User: The target is an ArsR/SmtB family metalloregulator, a transcription factor from Actinomycetota, and the binder is a nanobody.

Target sequence, possibly a single domain: MDFPHPLPEPLVDLIAERFRVIGEPMRIRLLDALRDGDATVGELTERLGATQQNVSKHLGVLHRAGIVGRERQGTSAMYSISDESVFDLCEQVCGGLRKQAGERDQILSAVAS

Starting nanobody: QVQLVETGGGLVQAGGSLRLSCATSGFTVKYYPMGWYRQAPGKERELVASIDSDGSTNYADSVKGRFTISRDNAKNTISLEMNSLKPDDTAVYYCNIVNEFSERQKNWGQGTQVTVSS

Folding the sequences together gives this model.
């Protein structure tokens, strides 16, 4: 998908919604936990120390957005990463944050010396 | 579609060295913990080396100091350097994503046979 200029309004809305879906701390924690393997709601609940209702709600949001997959396994649903592009986005954000922190540290170190 | 292709196995004398390679497709190795497993005849598959997304490594006691796992994010590959090989290292070797919740890994490759003669 191209990143056109100017952005068509429907594309603006889609981009904003994807950021809202990812921009939730519990959903970031769930995605990070799923890097350690496919997991059930119960396994994720135990890993994160959250309630099953909260975990299930957020997995539902991620699933509707196409970011995680869901498969039945016996009486449980198993979740997996289906859209790795979320990690590309997170990596870009982390890189920007580290760069900003490094520039501050360089300025502070120069003043202190 | 996730695919894993192991290469580099063969027949080697005890004390020898081999380097295994794992070509992956359908996922990006840098985002997941990756591991090398082995399975000798009549035994269960066991994890012998792992590398986390941050580069931290872990080894089974039986191979520690002799095996080195590495990852090449640019090539999307995982490698296992095996030194000071012993007959007990004889097995089919497999790579995969490490599932830390359970042993529910899917998409196993055919593996690569390592045979260490005395």
């Amino acid at each position: 998908m191209d990143f056109p200029h100017p952005l068509p309004e429907p594309l603006v809305d889609l981009i904003a919604e994807r950021f809202r879906v990812i921009g939730e701390p519990m959903r970031i924690r769930l995605l990070d936990a799923l890097r350690d393997g496919d997991a059930t709601v119960g396994e994720l609940t135990e890993r994160l120390g959250a309630t099953q209702q909260n975990v299930s709600k957020h997995l539902g949001v991620l699933h509707r957005a196409g970011i995680v997959g869901r498969e039945r396994q016996g009486t449980s649903a198993m979740y997996s990463i289906s859209d790795e592009s979320v990690f590309d986005l997170c990596e870009q954000v982390c890189g920007g944050l580290r760069k900003q922190a490094g520039e501050r540290d360089q300025i502070l170190s120069a003043v202190a010396s | 579609q996730v695919q894993l292709v192991e290469t580099g196995g063969g027949l080697v004398q005890a004390g020898g060295s081999l380097r295994l390679s794992c070509a992956t497709s359908g996922f990006t190795v840098k985002y997941y913990p990756m591991g090398w497993y082995r399975q000798a005849p009549g035994k269960e598959r066991e994890l012998v080396a792992s590398i986390d997304s941050d580069g931290s490594t872990n080894y089974a006691d039986s191979v520690k100091g002799r095996f080195t796992i590495s990852r090449d994010n640019a090539k999307n590959t995982i490698s296992l350097e095996m030194n000071s090989l012993k007959p007990d290292d004889t097995a089919v070797y497999y790579c995969n994503i490490v599932n830390e919740f359970s042993e529910r890994q899917k998409n196993w490759g055919q593996g690569t046979q390592v045979t260490v003669s005395s």

Where is the site?

Reply: It spans the target's helical residues Ala33 to Asp36, the loop from Gly37 to Thr40, and helical faces carrying Glu43, Arg47, Glu84, Phe87, Asp88 and Glu91, with strand residues Glu71, Met78 and Ile81 alongside. Numbering runs sequentially along each chain, without an antibody scheme. Every structure and outcome here is computed, and none is measured.

User: The first trial changes the nanobody's Phe27 to Lys, in CDR1. What happens?

Reply: Predicted binding is improved, and this becomes the working design. Phe27 only grazes the target's Glu84, whereas lysine donates a hydrogen bond to the target's Ile81 backbone. That may contribute, although the binder's Ser53 and Arg104 each lose a hydrogen bond.

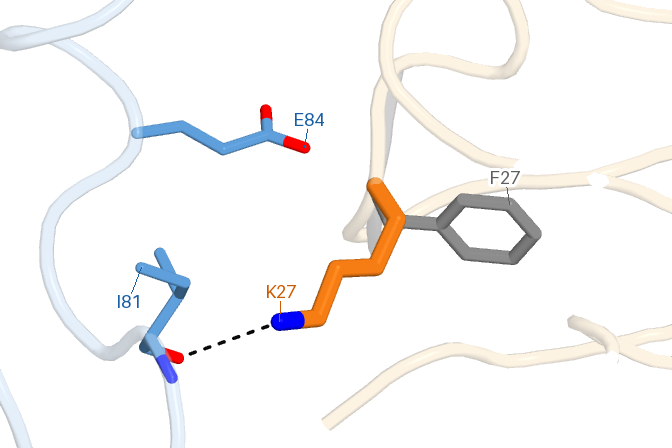
Phe27 to Lys, with the old side chain gray, the new one orange, and target residues Ile81 and Glu84 blue. Only one of the repeated predictions is pictured each time, with dashes for its possible hydrogen bonds; a bond that most other predictions lack is treated as absent in the text.

User: What about Phe101 to Ser, in CDR3?

Reply: Predicted binding is greatly reduced, and no reliable pose emerges. The ring lies against the target's Ala33, Asp36, Gly37, Ala39, Glu43, Leu44 and Arg47. Serine is probably too small to cover that surface.

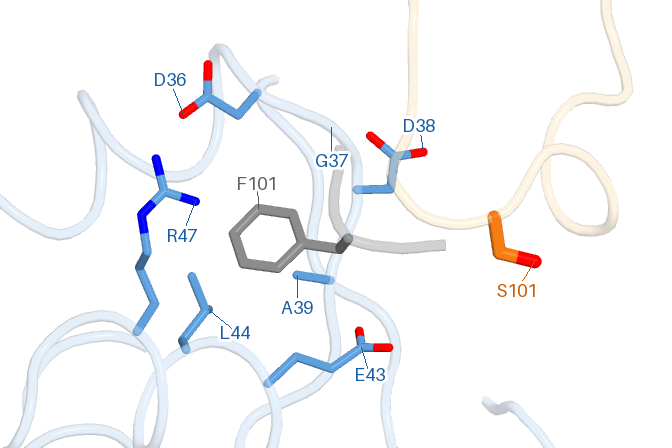
Phe101 to Ser, overlaid on the earlier pose near target residues Asp36, Glu43 and Arg47.

User: And Asn99 to Gly, in the same loop?

Reply: Again predicted binding is sharply reduced, with the nanobody's placement uncertain. Asn99 rests against the target's Gly37 and hydrogen-bonds to its Asp38 backbone. Glycine has no side chain to do either, and may also loosen CDR3.

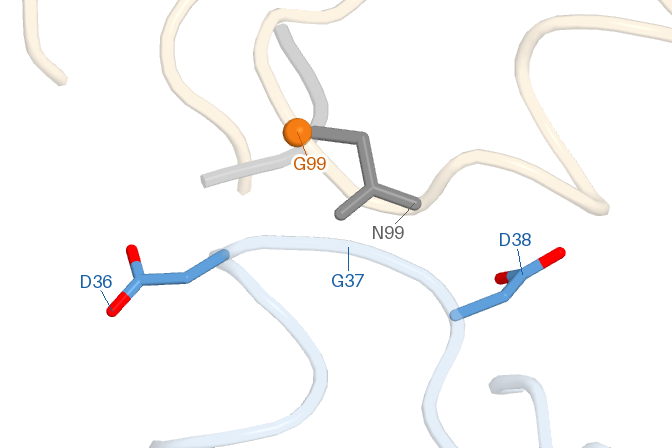
Asn99 to Gly, overlaid on the earlier pose beside target residues Asp36, Gly37 and Asp38.

User: How does Phe101 to Val fare?

Reply: It leaves predicted binding heavily reduced, without a dependable pose. Hydrophobicity alone seems insufficient, since short, branched valine cannot match the ring's reach.

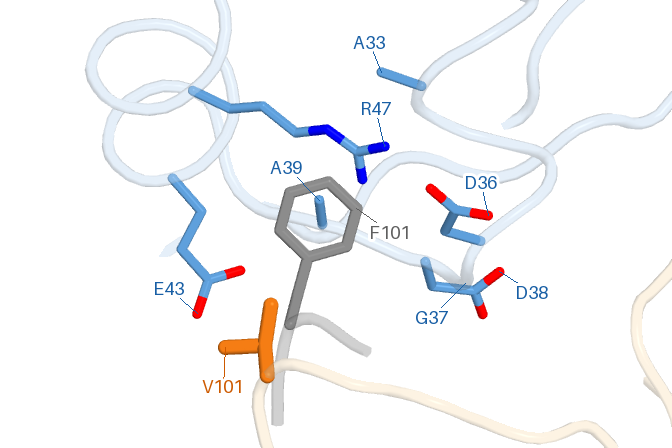
Phe101 to Val, near target residues Ala33, Asp36, Glu43 and Arg47.

User: What follows from Asp54 to Ala, Glu100 to Arg and Phe101 to Tyr together?

Reply: Predicted binding is greatly improved, and the working design takes all three. Arg100 keeps the backbone hydrogen bond to the target's Asp36 and replaces a like-charge encounter with a salt bridge. Tyr101 retains most of the ring contacts while adding hydrogen bonds to the target's Arg47 and Ala33 backbone. The binder's Ser53 also regains its bond to the target's Arg35. Position 54, in CDR2, has no steady contact either way. No single substitution can take the credit.

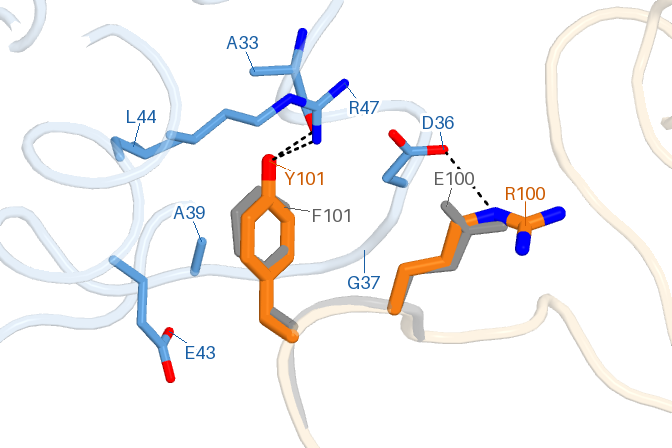
Phe101 to Tyr and Glu100 to Arg, with target residues Ala33, Asp36 and Arg47.

User: Next come Thr28 to Val and Ser53 to Gly.

Reply: Predicted binding is reduced. Thr28 hydrogen-bonds to the target's Glu84 through both backbone and side chain, while valine, similar in shape but lacking the hydroxyl, only brushes it. Gly53 gives up the bond to the target's Arg35, so either loss could matter.

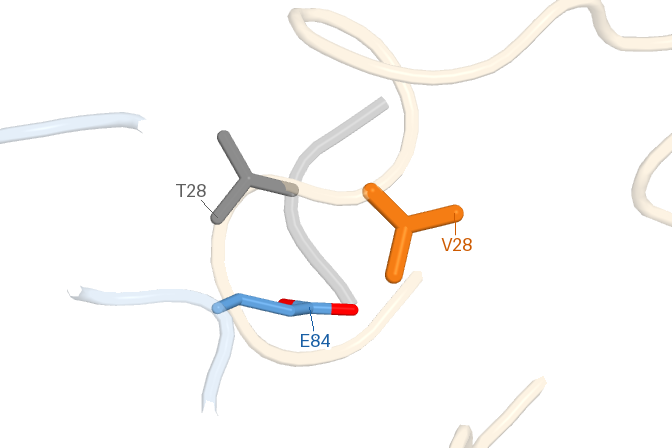
Thr28 to Val, beside the target's Glu84.

User: What does Tyr101 to Asn do?

Reply: This substitution leaves predicted binding reduced. Asparagine keeps the hydrogen bonds to the target's Ala33 and Arg47 and adds one to Gly37, but lies closely against only Asp36 and Ala39. Polar bonds apparently cannot make up for the ring's coverage.

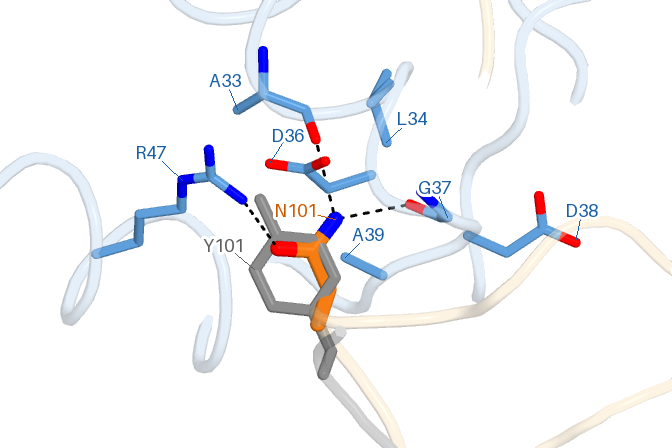
Tyr101 to Asn, among target residues Ala33, Gly37 and Arg47.

User: And Ser53 to Pro with Asn58 to Lys, both in CDR2?

Reply: Predicted binding is essentially unchanged, and the working design stays as it is. Proline loses the hydrogen bond to the target's Arg35, and position 58 has no steady contact before or after. The serine's bond therefore looks dispensable.

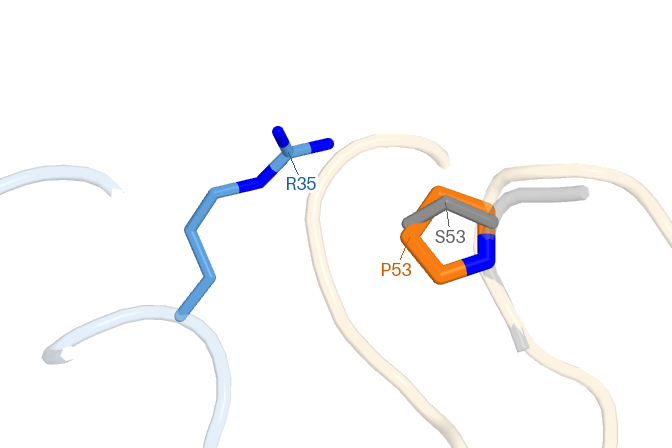
Ser53 to Pro, next to the target's Arg35.

User: Suppose the trial combines Lys27 to Phe, Tyr101 to Arg and Lys106 to Ser.

Reply: Then predicted binding is strongly reduced, and the pose shifts. Arg101 leaves the tyrosine's seat, forming a salt bridge with the target's Glu43 and lying against its Met78. Phe27 loses the bond to the target's Ile81, and Ser106 the salt bridge to its Glu71. The new charge pair does not appear to offset these losses.

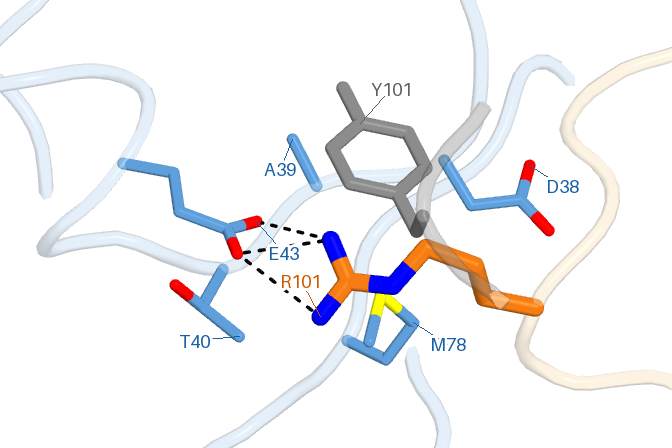
Tyr101 to Arg, with the old binder overlaid on the new pose, near target residues Asp38, Glu43 and Met78.

User: What about Tyr31 to Phe, Arg104 to Ile and Lys106 to His?

Reply: Predicted binding is reduced by a wide margin. Phe31 still lies against the target's Phe87 and Asp88 but loses the hydrogen bonds to Asp88 and Glu91. Ile104 and His106 lose the salt bridges to the target's Glu43 and Glu71. All three remove partners for acidic groups, a plausible shared cause.

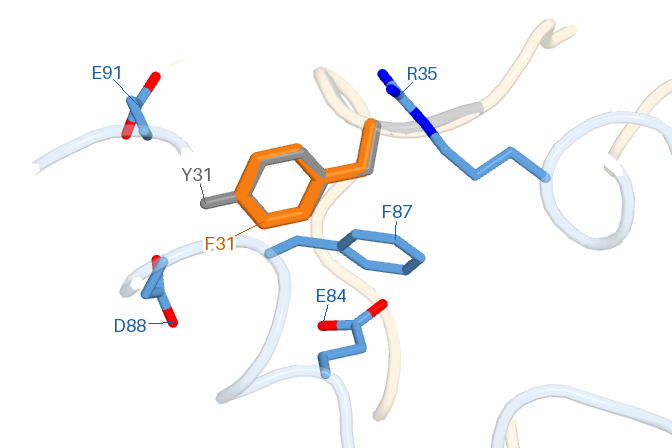
Tyr31 to Phe, facing target residues Phe87, Asp88 and Glu91.

User: How about Tyr32 to Asn, Asn99 to Ser and Arg104 to Met?

Reply: No trustworthy pose is found, and predicted binding is greatly reduced. In the working design, Tyr32 nestles against the target's Arg35, Glu84 and Phe87 and hydrogen-bonds to Glu84. This trial removes that ring, shortens the binder's contact with the target loop and takes away the charge facing the target's Glu43. Their separate costs are unknown.

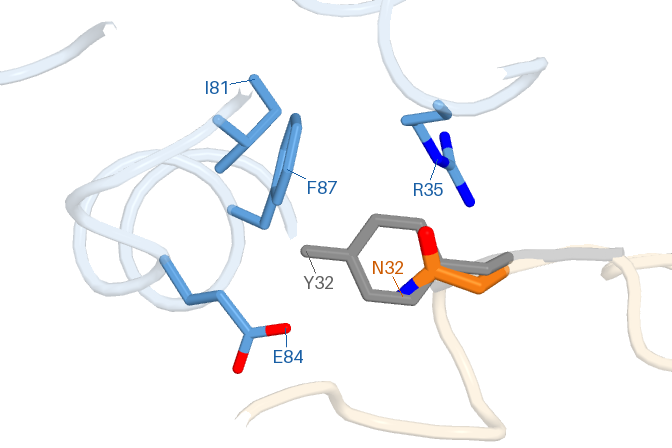
Tyr32 to Asn, overlaid on the earlier pose near target residues Arg35, Glu84 and Phe87.

User: And Thr28 to Glu, Asn99 to Ser and Tyr101 to Ser?

Reply: Here predicted binding is severely reduced. Both serines make only glancing contact, so the ring's coverage and the hydrogen bond to the target's Asp38 backbone disappear. Glu28 keeps a backbone bond to the target's Glu84 but brings negative charge near its Asp88, which probably adds repulsion.

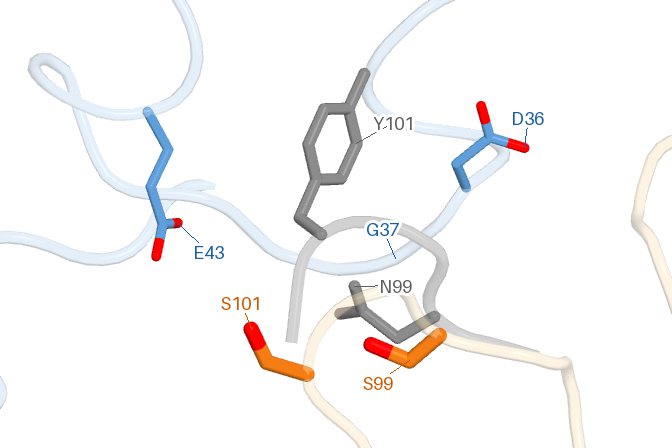
Tyr101 to Ser and Asn99 to Ser, with the old binder overlaid on the new pose, near target residues Asp36, Gly37 and Glu43.

User: What is the effect of Tyr101 to Gln?

Reply: Predicted binding is reduced. Like asparagine, glutamine hydrogen-bonds to the target's Ala33, Gly37 and Arg47, but it fits closely against only Asp36 and Arg47. The binder's Asn99 also loses its bond to the target's Asp38. Again, an amide seems an incomplete substitute for a ring.

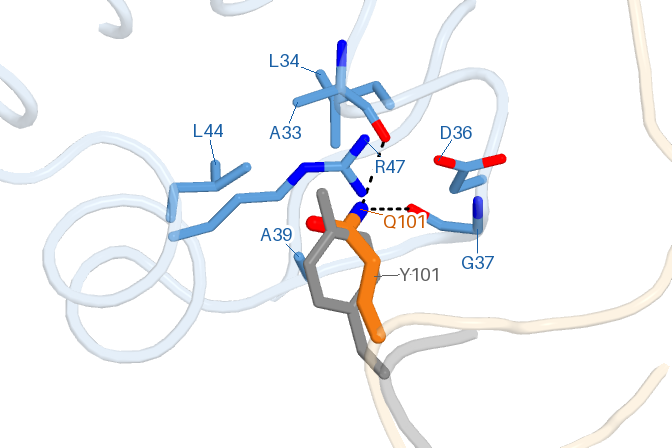
Tyr101 to Gln, among target residues Ala33, Asp36 and Arg47.

User: Now take Arg100 to Glu, Tyr101 to Asn and Glu103 to Pro.

Reply: Together they leave predicted binding greatly reduced, more so than Asn101 alone. Glu100 turns the salt bridge with the target's Asp36 back into a like-charge pairing, a likely extra cost. Pro103 just skims the target's Glu43, though it could also constrain CDR3.

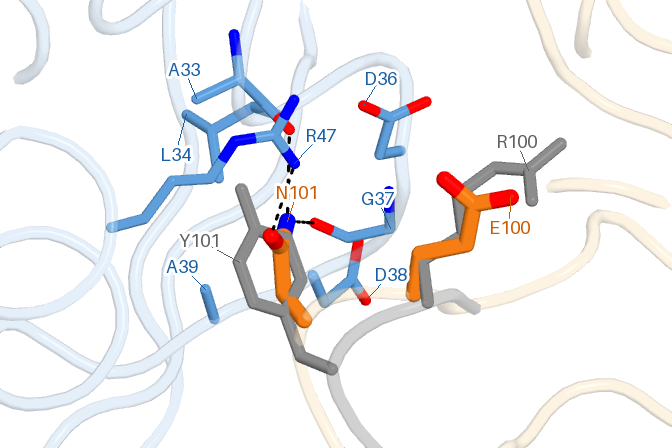
Tyr101 to Asn and Arg100 to Glu, near target residues Ala33, Asp36 and Arg47.

User: What comes of Lys30 to Asn and Tyr31 to Arg?

Reply: Predicted binding is reduced. Asn30 loses the salt bridge to the target's Glu91, and Arg31 fails to reproduce the tyrosine's contacts with the target's Phe87, Asp88 and Glu91. The binder's Lys27 and Thr28 lose their hydrogen bonds too. A positive charge seems to need the right placement, even on an acidic surface.

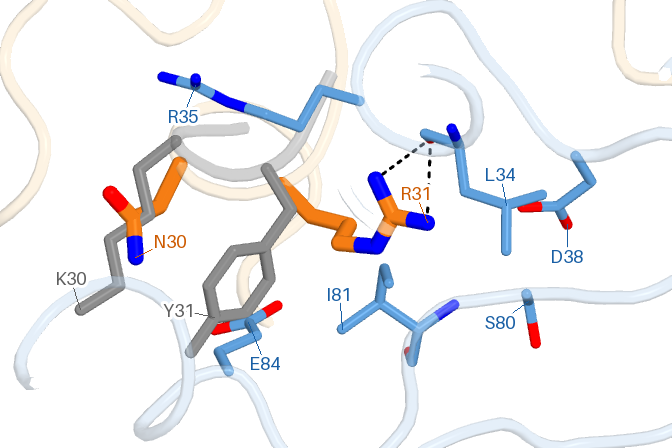
Tyr31 to Arg and Lys30 to Asn, with the old binder overlaid on the new pose, near target residues Arg35 and Glu84.

User: And Ser53 to Pro with Ile97 to Asp?

Reply: Predicted binding is improved, and both join the working design. The contacts do not explain it: Pro53 drops the hydrogen bond to the target's Arg35, the binder's Lys27 loses its bond to the target's Ile81, and position 97 in CDR3 has no steady contact. The earlier neutral result with Pro53 hints at an indirect effect of Asp97, but neither is tried alone.

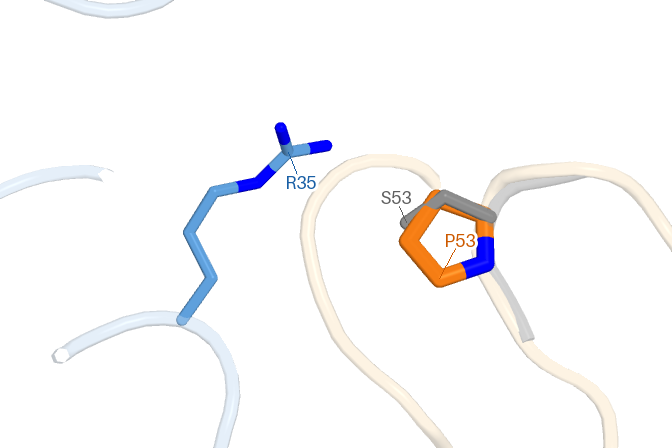
Ser53 to Pro, beside the target's Arg35.

User: What about Thr28 to Ile, Pro33 to Arg and Tyr101 to Asn?

Reply: Predicted binding is sharply reduced, with a shifted pose. Arg33 gains a salt bridge to the target's Asp36, but the binder's Arg100 loses its hold on that residue, perhaps displaced. Ile28 loses the hydrogen bonds to the target's Glu84, and Asn101 moves away to the target's Gln73.

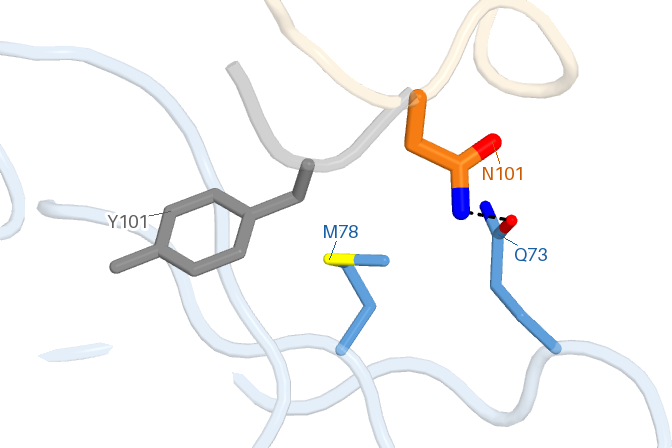
Tyr101 to Asn, with the old binder overlaid on the new pose, near target residues Gln73 and Met78.

User: And Lys27 to Phe, Tyr101 to Phe and Lys106 to Ser?

Reply: With these, predicted binding is reduced. Phe101 keeps broad contact but lacks the hydrogen bonds to the target's Ala33 and Arg47, and Ser106 loses the salt bridge to its Glu71. Position 27 only grazes the target either way. The drop is smaller than for the similar trio with Arg101, consistent with a preference for a ring, although the working designs differ.

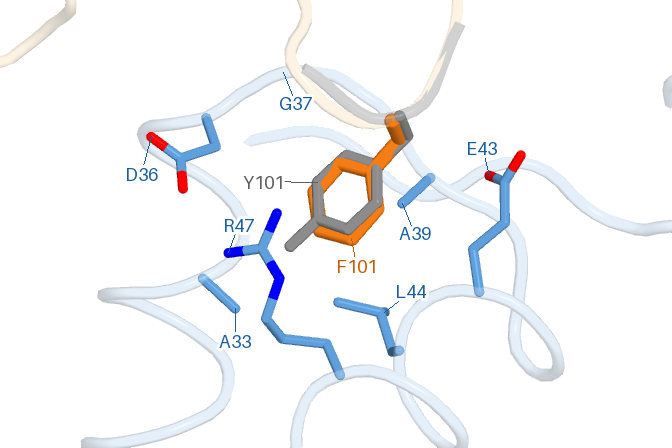
Tyr101 to Phe, among target residues Ala33, Leu44 and Arg47.

User: Which design is best overall?

Reply: It is the one carrying Lys27, Pro53, Ala54, Asp97, Arg100 and Tyr101. Its predicted binding is greatly improved over the start, and its interface is modelled with confidence.

Final sequence: QVQLVETGGGLVQAGGSLRLSCATSGKTVKYYPMGWYRQAPGKERELVASIDPAGSTNYADSVKGRFTISRDNAKNTISLEMNSLKPDDTAVYYCNDVNRYSERQKNWGQGTQVTVSS

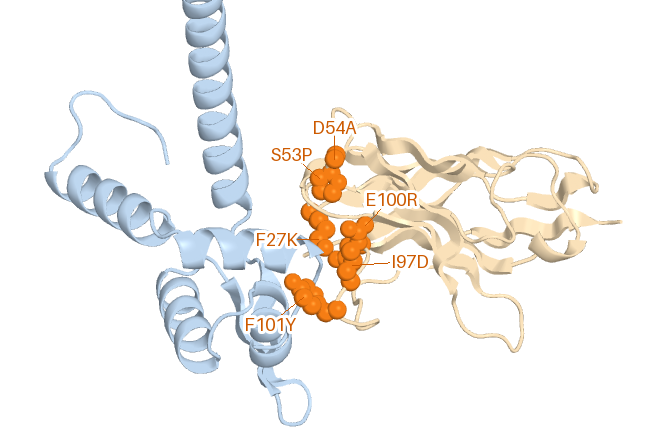
The final complex, with the target pale blue, the binder pale orange and side chains that differ from the start as orange spheres.

User: What does this target want from a binder?

Reply: The predictions favor an aromatic ring at binder position 101, preferably tyrosine, covering the surface around the target's Ala33, Gly37 and Arg47. Beside it, they favor Asn99 bonding to the target's loop backbone and Arg100 against its Asp36, although that salt bridge is absent from the final model.

Mostly from combined substitutions, they also favor the binder's Thr28, Tyr31 and Tyr32 as hydrogen-bond donors to the target's Glu84 and Asp88, and its Lys30, Arg104 and Lys106 paired with the target's Glu91, Glu43 and Glu71, respectively. Lysine is preferred to phenylalanine at binder position 27, without a lasting contact to explain it.

They argue against small or nonaromatic side chains at 101, shortening Asn99, placing acids at 28 or 100, and removing the hydroxyls and positive charges that meet the target's acidic residues.